# Mutations at the interface between a nanobody and a Pseudaeromonas glutaredoxin

The surface covered by the binder lay around the Cys-Pro-Tyr-Cys motif of the target, a GrxA family glutaredoxin from Pseudaeromonas. On one side, a helix presented exposed proline, tyrosine and methionine side chains. On the other, a loop offered its backbone for hydrogen bonding beside a hydrophobic patch. The binder was a nanobody of 121 residues. All structures and binding effects described here were computed, and none was measured.

Target sequence: MEKVTIYGKPMCPYCDMAVSVCRQKGFEFEYIDIFAKQMSIADLHDIVGKPVRTVPQIFVGDQHIGGYTDFAAWLTEQGQA

Starting nanobody sequence: QVQLVESGGGLVQAGGSLRLSCTASGYISSFHLMAWYRQAPGKERELVAAILNSGNTFYADSVKGRFTISRDNTKNTVSLQMDSLKPEDTAVYYCNAIPGEEDGIGADAFWGQGTQVTVSS

Predicted complex (target, then binder):
């Protein structure tokens, strides 16, 4: 499985849940705190390739999966629920 | 205006139990996610448990098997049953609620004022 990238912020339960899923499943992942990186909404838009205003924003390799609910659904489709 | 009010904290001996409750009041609202965070002295606030409107649950590893989150969507109430309590569970516990399936970057989350849980050895 390719590396998971999670763009998130502090005190974000969906972000925390996404990180926890990666740890529990043993996925290789990177967590990027957008506030610590001083990223704007426009920076996130450029990375995602479309306008987004929410976190988490989750990638598997280069593929944009979406938020936590999209990630959970995607894992089920991969047989990794 | 939505308000979250926690109750059920207190002092308990190690090995004991407490049940926290949090009720959301205000306009008619539906929260996709309700959660409990905790903050011990000198530490950052951490997620303890979360429950989606579907009933799906999440637990931090440190509380799995000891804590049970549940919700009553008709009363907008979330509860945390805490069993087999340890001194390291001592913290202020905060209720948290989010209306949507994702967290808005610039939006304020709904938070309670917190309730103290103290577990003595």
């Amino acid at each position: 499985m390719e590396k998971v990238t999670i763009y998130g912020k502090p005190m974000c339960p969906y972000c925390d849940m996404a990180v926890s899923v990666c740890r529990q499943k043993g996925f290789e992942f990177e967590y990027i705190d957008i506030f610590a990186k001083q990223m704007s909404i426009a920076d996130l838009h450029d990375i995602v390739g479309k306008p987004v205003r929410t976190v988490p924003q989750i990638f598997v390799g280069d593929q944009h999966i979406g938020g936590y609910t999209d990630f959970a659904a995607w894992l089920t489709e991969q047989g990794q629920a | 205006q939505v308000q979250l009010v926690e109750s059920g904290g207190g002092l308990v001996q190690a090995g004991g139990s407490l049940r926290l409750s949090c009720t959301a009041s205000g306009y008619i609202s539906s929260f996709h996610l309700m959660a409990w965070y905790r903050q011990a002295p000198g530490k950052e606030r951490e997620l303890v448990a979360a429950i989606l409107n579907s009933g799906n649950t999440f637990y931090a590893d440190s509380v799995k098997g000891r804590f049970t989150i549940s919700r009553d969507n008709t009363k907008n109430t979330v509860s945390l049953q805490m069993d087999s309590l340890k001194p390291e569970d001592t913290a202020v516990y905060y209720c948290n609620a989010i209306p949507g399936e994702e967290d808005g970057i610039g939006a304020d989350a709904f938070w309670g004022q917190g309730t103290q849980v103290t577990v003595s050895s």

Residues are numbered sequentially along each chain, without an antibody numbering scheme. In the starting model, the binder's Leu33, Tyr37, Leu47, Phe58 and Ile98 covered the target helix bearing Pro13, Tyr14, Asp16 and Met17, while its His32 and Gly100 hydrogen-bonded to target Tyr14. Within CDR3, the third complementarity-determining loop, Asp103 and Ile105 paired their backbones with target Val55 and Arg53, respectively. Each design was made from the running best, initially this sequence, and compared with it.

Design 1. The mutations glutamate 102 to threonine and aspartate 103 to glutamate were evaluated together, and their predicted effect on binding was neutral. Glu103 kept the salt bridge to target Lys9 and the backbone bond to Val55. Thr102 still lay against target Thr54, but lost both the contact with Gly67 and the like charge near Asp70. Neither mutation was retained.

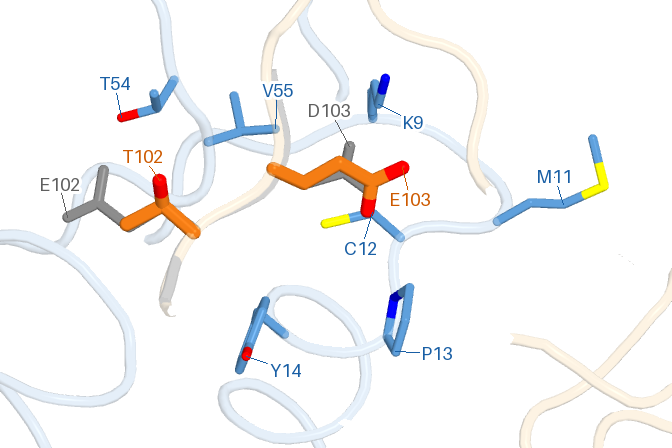
Glutamate 102 to threonine and aspartate 103 to glutamate, with old side chains gray, new ones orange, and target residues, including Lys9, Thr54 and Val55, blue. The close-ups each come from a single predicted structure, whose polar contacts are dashed; only those that persist from model to model count as bonds in the text.

Design 2. Within the binder, changing glutamate 102 to glutamine did not alter the predicted affinity. The amide stayed against target Thr54, lost Gly67 and placed no charge near Asp70. Any relief of repulsion may have been small, or offset by the framework's lost contacts with target Met11 and Pro13. The starting sequence remained the running best.

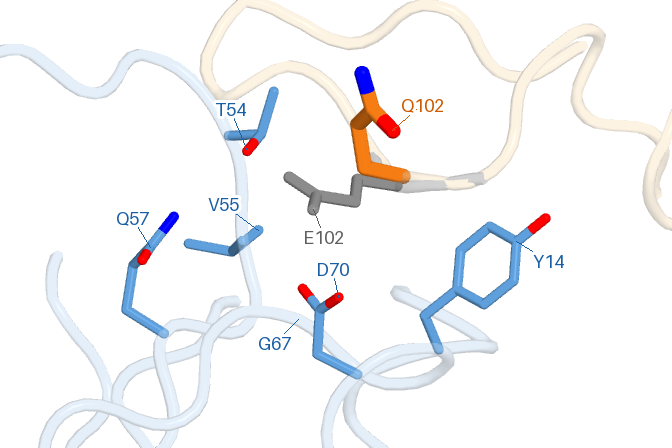
Glutamate 102 to glutamine, beside target Thr54, Gly67 and Asp70.

Design 3. Mutating glutamate 102 to serine had essentially no effect on modelled binding. Serine likewise kept target Thr54 and lost Gly67. The same framework contacts disappeared, while binder Asp61 reached target Gln24. Position 102 thus appeared to need neither length nor charge, and the mutation was set aside.

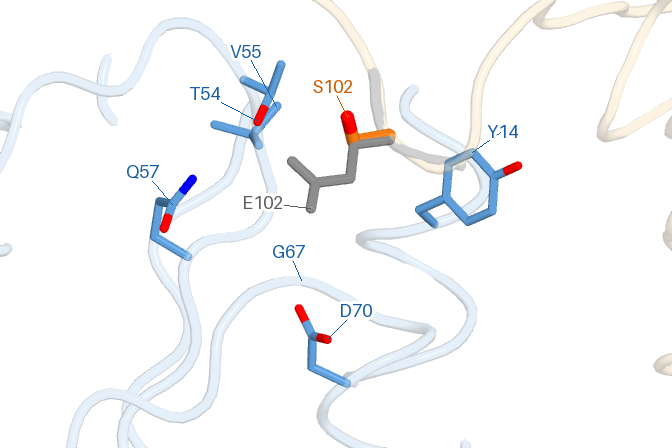
Glutamate 102 to serine, beside target Thr54, Gly67 and Asp70.

Design 4. The variant carrying phenylalanine 58 to leucine and glycine 104 to proline was predicted to be an improved binder. Leu58 kept target Met17 and released Ser20, while binder Leu47 and Ala50 gained contact with Met17. Pro104 preserved the backbone hydrogen bond to target Lys9. The smaller leucine may have let its neighbours close around the methionine, and proline may have stiffened CDR3, but their contributions were not separated. Both were carried forward.

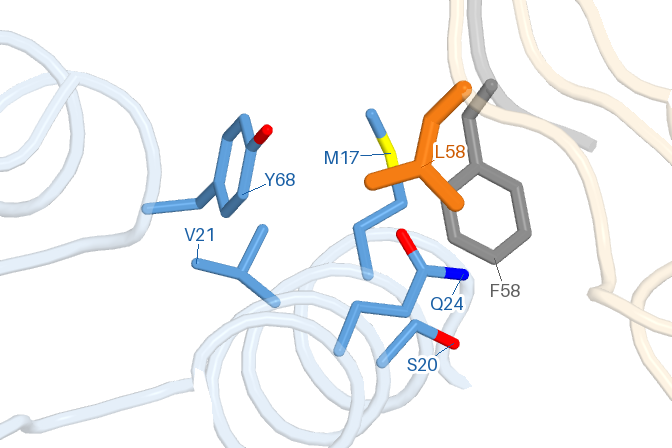
Phenylalanine 58 to leucine, near target Met17, Ser20 and Val21.

Design 5. Glutamate 101 to methionine and glutamate 102 to isoleucine were assessed jointly, and the prediction was strongly unfavorable. The new side chains still touched target Thr69 and Thr54, respectively, but isoleucine could not reproduce the hydrogen bond to Thr54. Binder Ala107 also lost its backbone bond to target Lys9. These polar losses may have contributed, although neither mutation could be blamed alone. Both were discarded.

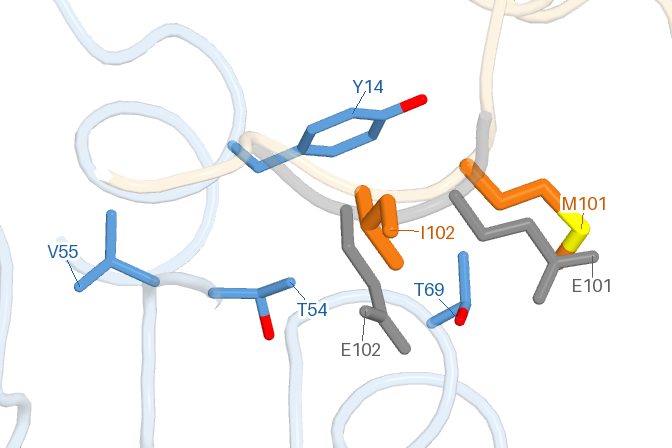
Glutamate 101 to methionine and glutamate 102 to isoleucine, with target Thr54 and Thr69.

Design 6. Changing aspartate 103 to glycine and isoleucine 105 to phenylalanine greatly decreased the computed affinity. Gly103 made only glancing contact, without the salt bridge to target Lys9 or the backbone bond to Val55. Phe105 reached target Ile41 but lost Phe35 and the backbone bond to Arg53. The loop's backbone bonds to target Lys9 also disappeared, suggesting that CDR3 had been unseated. The running best was unchanged.

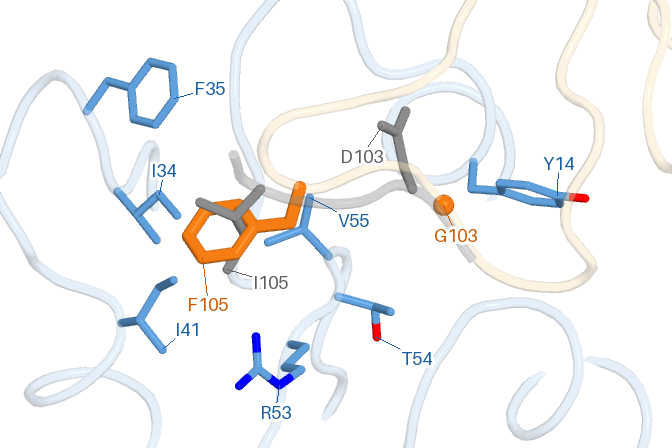
Aspartate 103 to glycine and isoleucine 105 to phenylalanine, with target Ile34, Arg53 and Val55.

Design 7. Mutating isoleucine 98 to valine improved predicted binding. Although shorter by one carbon, valine rested on the same target residues, Pro13 and Tyr14. Binder Asp103 now packed against Tyr14 and hydrogen-bonded to its backbone, so the smaller residue may have let the loop settle more closely, even though binder Glu102 again approached target Asp70. This design became the running best.

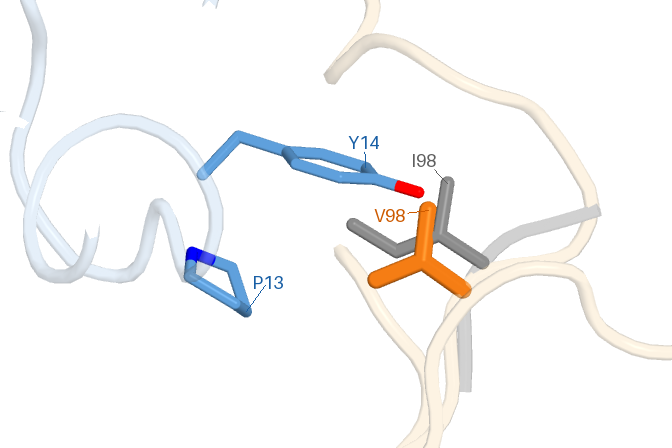
Isoleucine 98 to valine, against target Pro13 and Tyr14.

Design 8. The glycine 100 to serine variant was predicted to be an impaired binder. Its backbone bond to target Tyr14 survived, but binder Asp103 no longer packed against that tyrosine, and binder Leu47 left target Asp16. Glycine permits backbone conformations that other residues resist, and the loop may have depended on one. Glycine was kept.

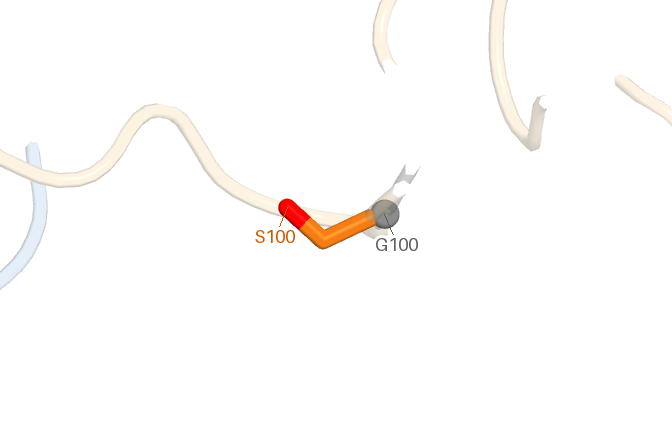
Glycine 100 to serine, with no target residue near enough to be drawn.

Design 9. Aspartate 103 to proline was evaluated, and the computed effect on binding was unfavorable. Proline touched target Tyr14 but lost Cys12, Val55 and the hydrogen bonds that aspartate had made. Binder residues 104 and 105 also lost their bonds to target Lys9. Proline has no amide hydrogen and restricts the backbone, either of which could explain the broken pairing. It was not adopted.

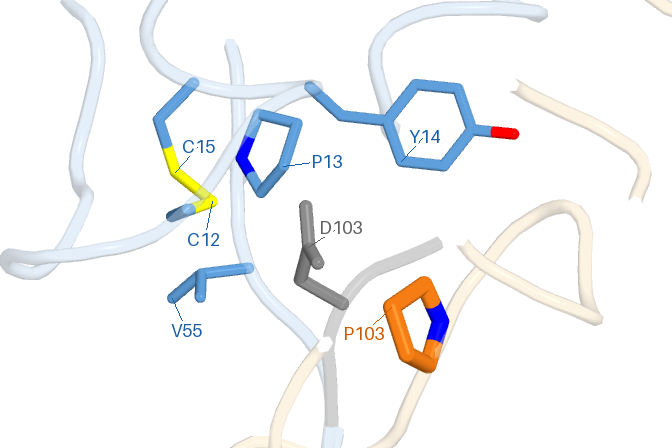
Aspartate 103 to proline, among target Cys12, Tyr14 and Val55.

Design 10. The change from aspartate 103 to valine left the expected affinity about the same. Valine gave up the contacts with target Tyr14 but kept Cys12 and the backbone bond to Val55, while binder Asp108 formed a salt bridge with target Lys9. A carboxylate therefore seemed dispensable at position 103. The running best stood.

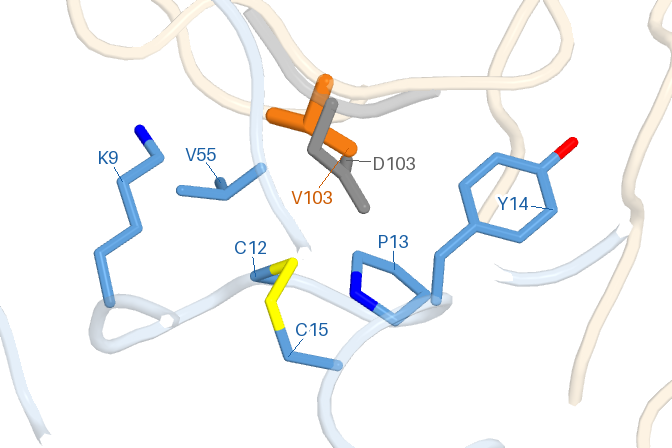
Aspartate 103 to valine, among target Lys9, Cys12 and Val55.

Design 11. Mutating glutamate 102 to leucine and aspartate 103 to glutamine had no appreciable effect on predicted binding. Leu102 touched target Thr54 without hydrogen bonding, and Gln103 lost target Tyr14 but stayed paired with Val55. A salt bridge from binder Asp108 to target Lys9 may have offset the backbone bonds that binder residues 104 and 105 no longer made to it. Neither mutation was kept.

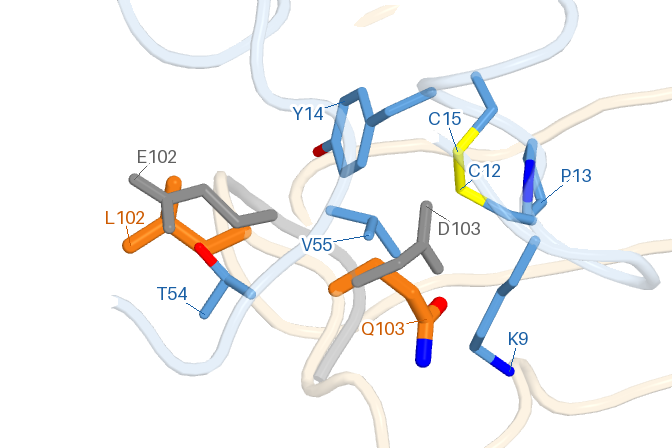
Glutamate 102 to leucine and aspartate 103 to glutamine, with target Cys12, Thr54 and Val55.

Design 12. For the variant combining histidine 32 to leucine with glutamate 102 to tyrosine, the computed verdict was a severely impaired binder. Leu32 only grazed target Tyr14, to which histidine had hydrogen-bonded, and Tyr102 lay on target Thr54 without the former hydrogen bond. The earlier tolerance at position 102 pointed toward the loss of histidine, but a bulky tyrosine could also have been responsible. Both mutations were dropped.

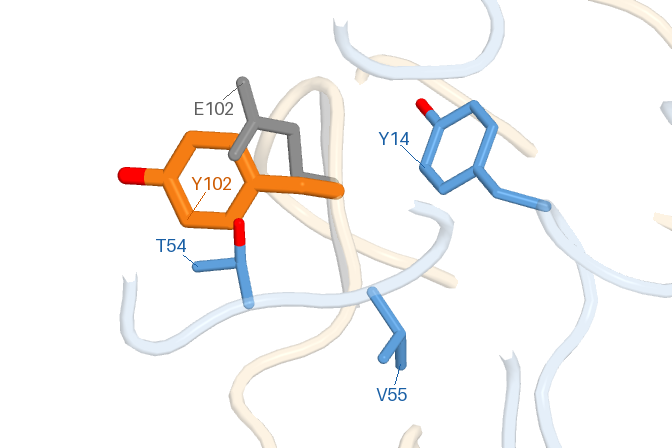
Glutamate 102 to tyrosine, near target Tyr14, Thr54 and Val55.

Design 13. Aspartate 108 to asparagine was examined, and the prediction was neutral. Both side chains only brushed target Lys9, so the charge probably contributed little in this background. Binder Glu102 no longer lay close to target Asp70, without evident benefit. Aspartate remained.

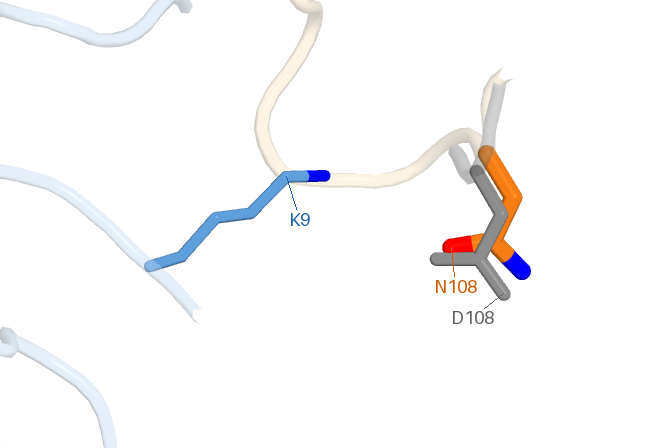
Aspartate 108 to asparagine, near target Lys9.

Design 14. Changing isoleucine 105 to tyrosine decreased the modelled affinity. Tyrosine kept target Ile34, Phe35 and the backbone bond to Arg53, reached Ile41 and hydrogen-bonded to the backbone of Met39. However, it lost packing along target Arg53 to Val55, and the loop's backbone bonds to Lys9 disappeared. The ring seemed to fit only by displacing the loop, and isoleucine was retained.

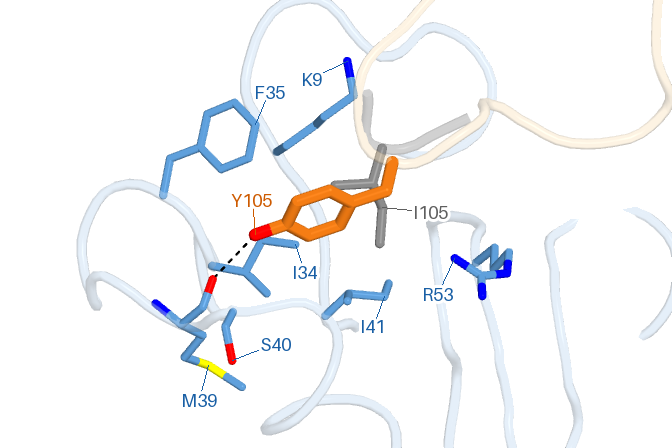
Isoleucine 105 to tyrosine, among target Ile34, Phe35, Met39 and Ile41.

Design 15. Mutating tyrosine 59 to aspartate made no real difference to computed binding. This position hydrogen-bonded to target Gln24 through its backbone both before and after, which probably explained why so different a side chain was tolerated. The mutation was not carried forward.

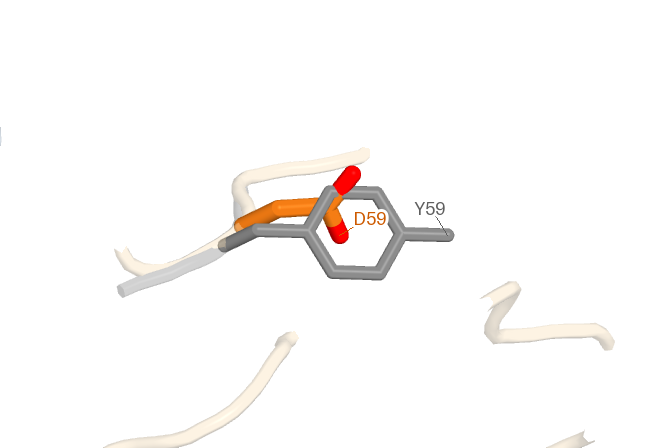
Tyrosine 59 to aspartate, with no target residue close enough to appear.

Design 16. The proline 104 to alanine variant was predicted to be an equivalent binder. The backbone bond to target Lys9 persisted. Binder Glu102 gained hydrogen bonds to the backbone of target Tyr68 and Thr69, while binder Asp103 lost packing against target Val55. The proline ring thus appeared inessential, although it stayed in the running best.

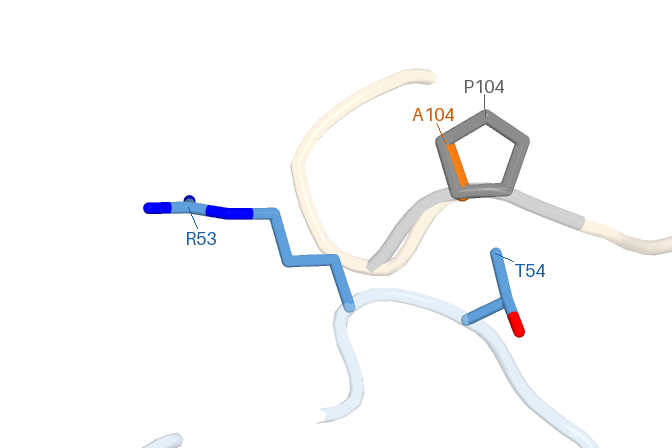
Proline 104 to alanine, beside target Arg53 and Thr54.

Design 17. Isoleucine 105 to valine was assessed, and its expected effect on binding was neutral. Valine exchanged target Val55 for Ile41 while keeping Ile34, Phe35 and the backbone bonds to Lys9 and Arg53. A compact, branched side chain apparently served this patch without disturbing the loop. The running best was unchanged.

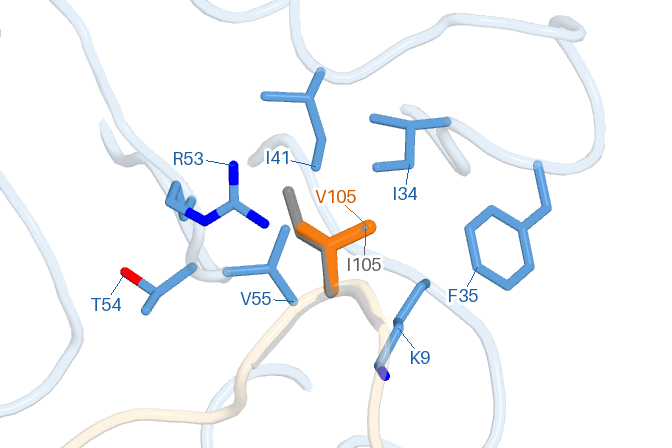
Isoleucine 105 to valine, among target Ile34, Phe35, Ile41 and Arg53.

Design 18. The change from leucine 58 to isoleucine lowered the predicted affinity. Isoleucine kept target Met17 and added Tyr68, so the contacts did not explain the result. Branching nearer the backbone may have fitted less comfortably, and leucine was kept.

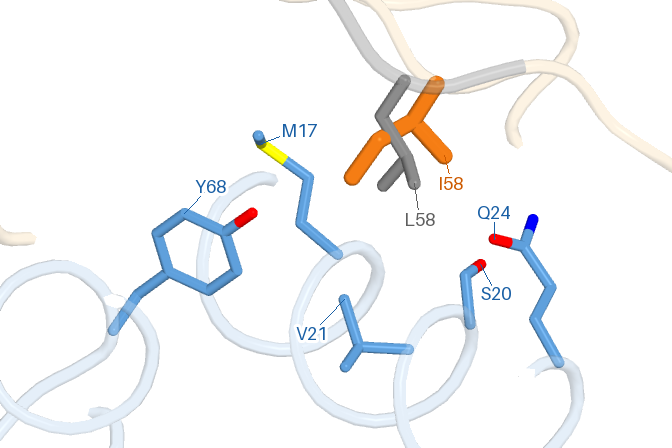
Leucine 58 to isoleucine, near target Met17 and Tyr68.

Design 19. Mutating aspartate 103 to leucine improved modelled binding. Leucine kept target Cys12 and the backbone pairing with Val55, and added packing against Lys9. The position's contacts with target Tyr14 were lost, as was the bond from binder Pro104 to target Lys9. Leucine may have filled this site more fully than valine while costing less to desolvate than the polar residues. The mutation was retained.

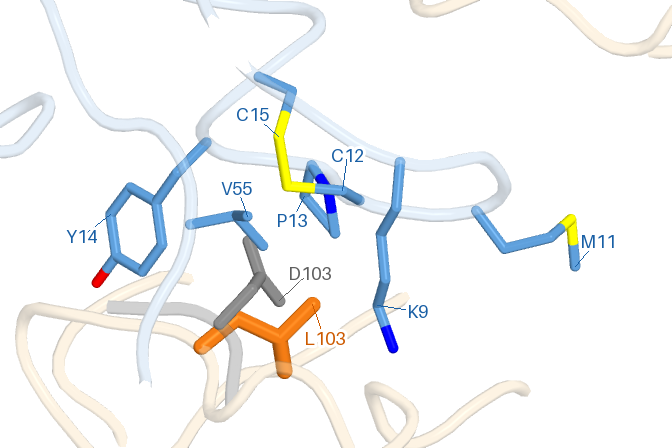
Aspartate 103 to leucine, among target Lys9, Cys12 and Val55.

Design 19 was the best overall. It combined Leu58, Val98, Leu103 and Pro104, had a confidently modelled interface, and was predicted to bind far better than the starting nanobody.

Final nanobody sequence: QVQLVESGGGLVQAGGSLRLSCTASGYISSFHLMAWYRQAPGKERELVAAILNSGNTLYADSVKGRFTISRDNTKNTVSLQMDSLKPEDTAVYYCNAVPGEELPIGADAFWGQGTQVTVSS

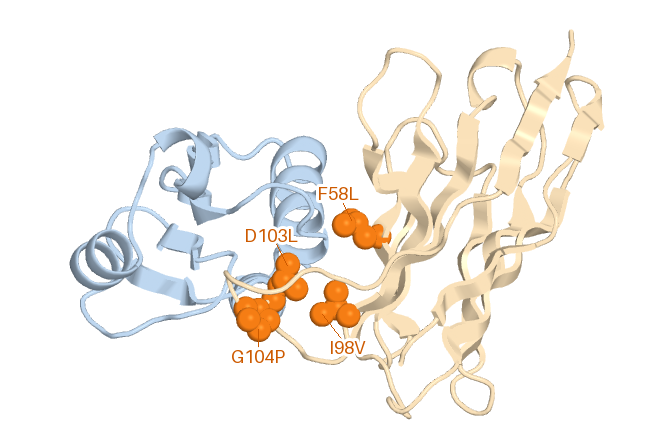
The final complex, with the target pale blue, the binder pale orange and the side chains that differ from the start as orange spheres.

Taken together, the predictions favored a binder that covered the target helix with moderately sized aliphatic side chains. Binder Leu33 and Val98 lay over target Pro13 and Tyr14, and binder Leu47, Ala50 and Leu58 gathered around target Met17. Shape mattered, since isoleucine was inferior to valine at position 98 and to leucine at position 58. Hydrogen bonds accompanied this packing, from binder Tyr37 to target Asp16 and from binder His32 and Gly100 to target Tyr14, with glycine preferred to serine.

Along CDR3, the predictions favored side chains that preserved backbone bonding to target Val55 and Arg53. Binder position 103 did best with leucine, and position 105 suited isoleucine or valine, whereas positions 59, 102, 104 and 108 tolerated at least some substitution. The predictions argued against proline at 103 and tyrosine at 105. They argued more strongly against three pairs whose members were not tested alone: Met101 with Ile102, Gly103 with Phe105, and Leu32 with Tyr102. Each of these pairs gave up hydrogen bonds to the target while adding a hydrophobic side chain.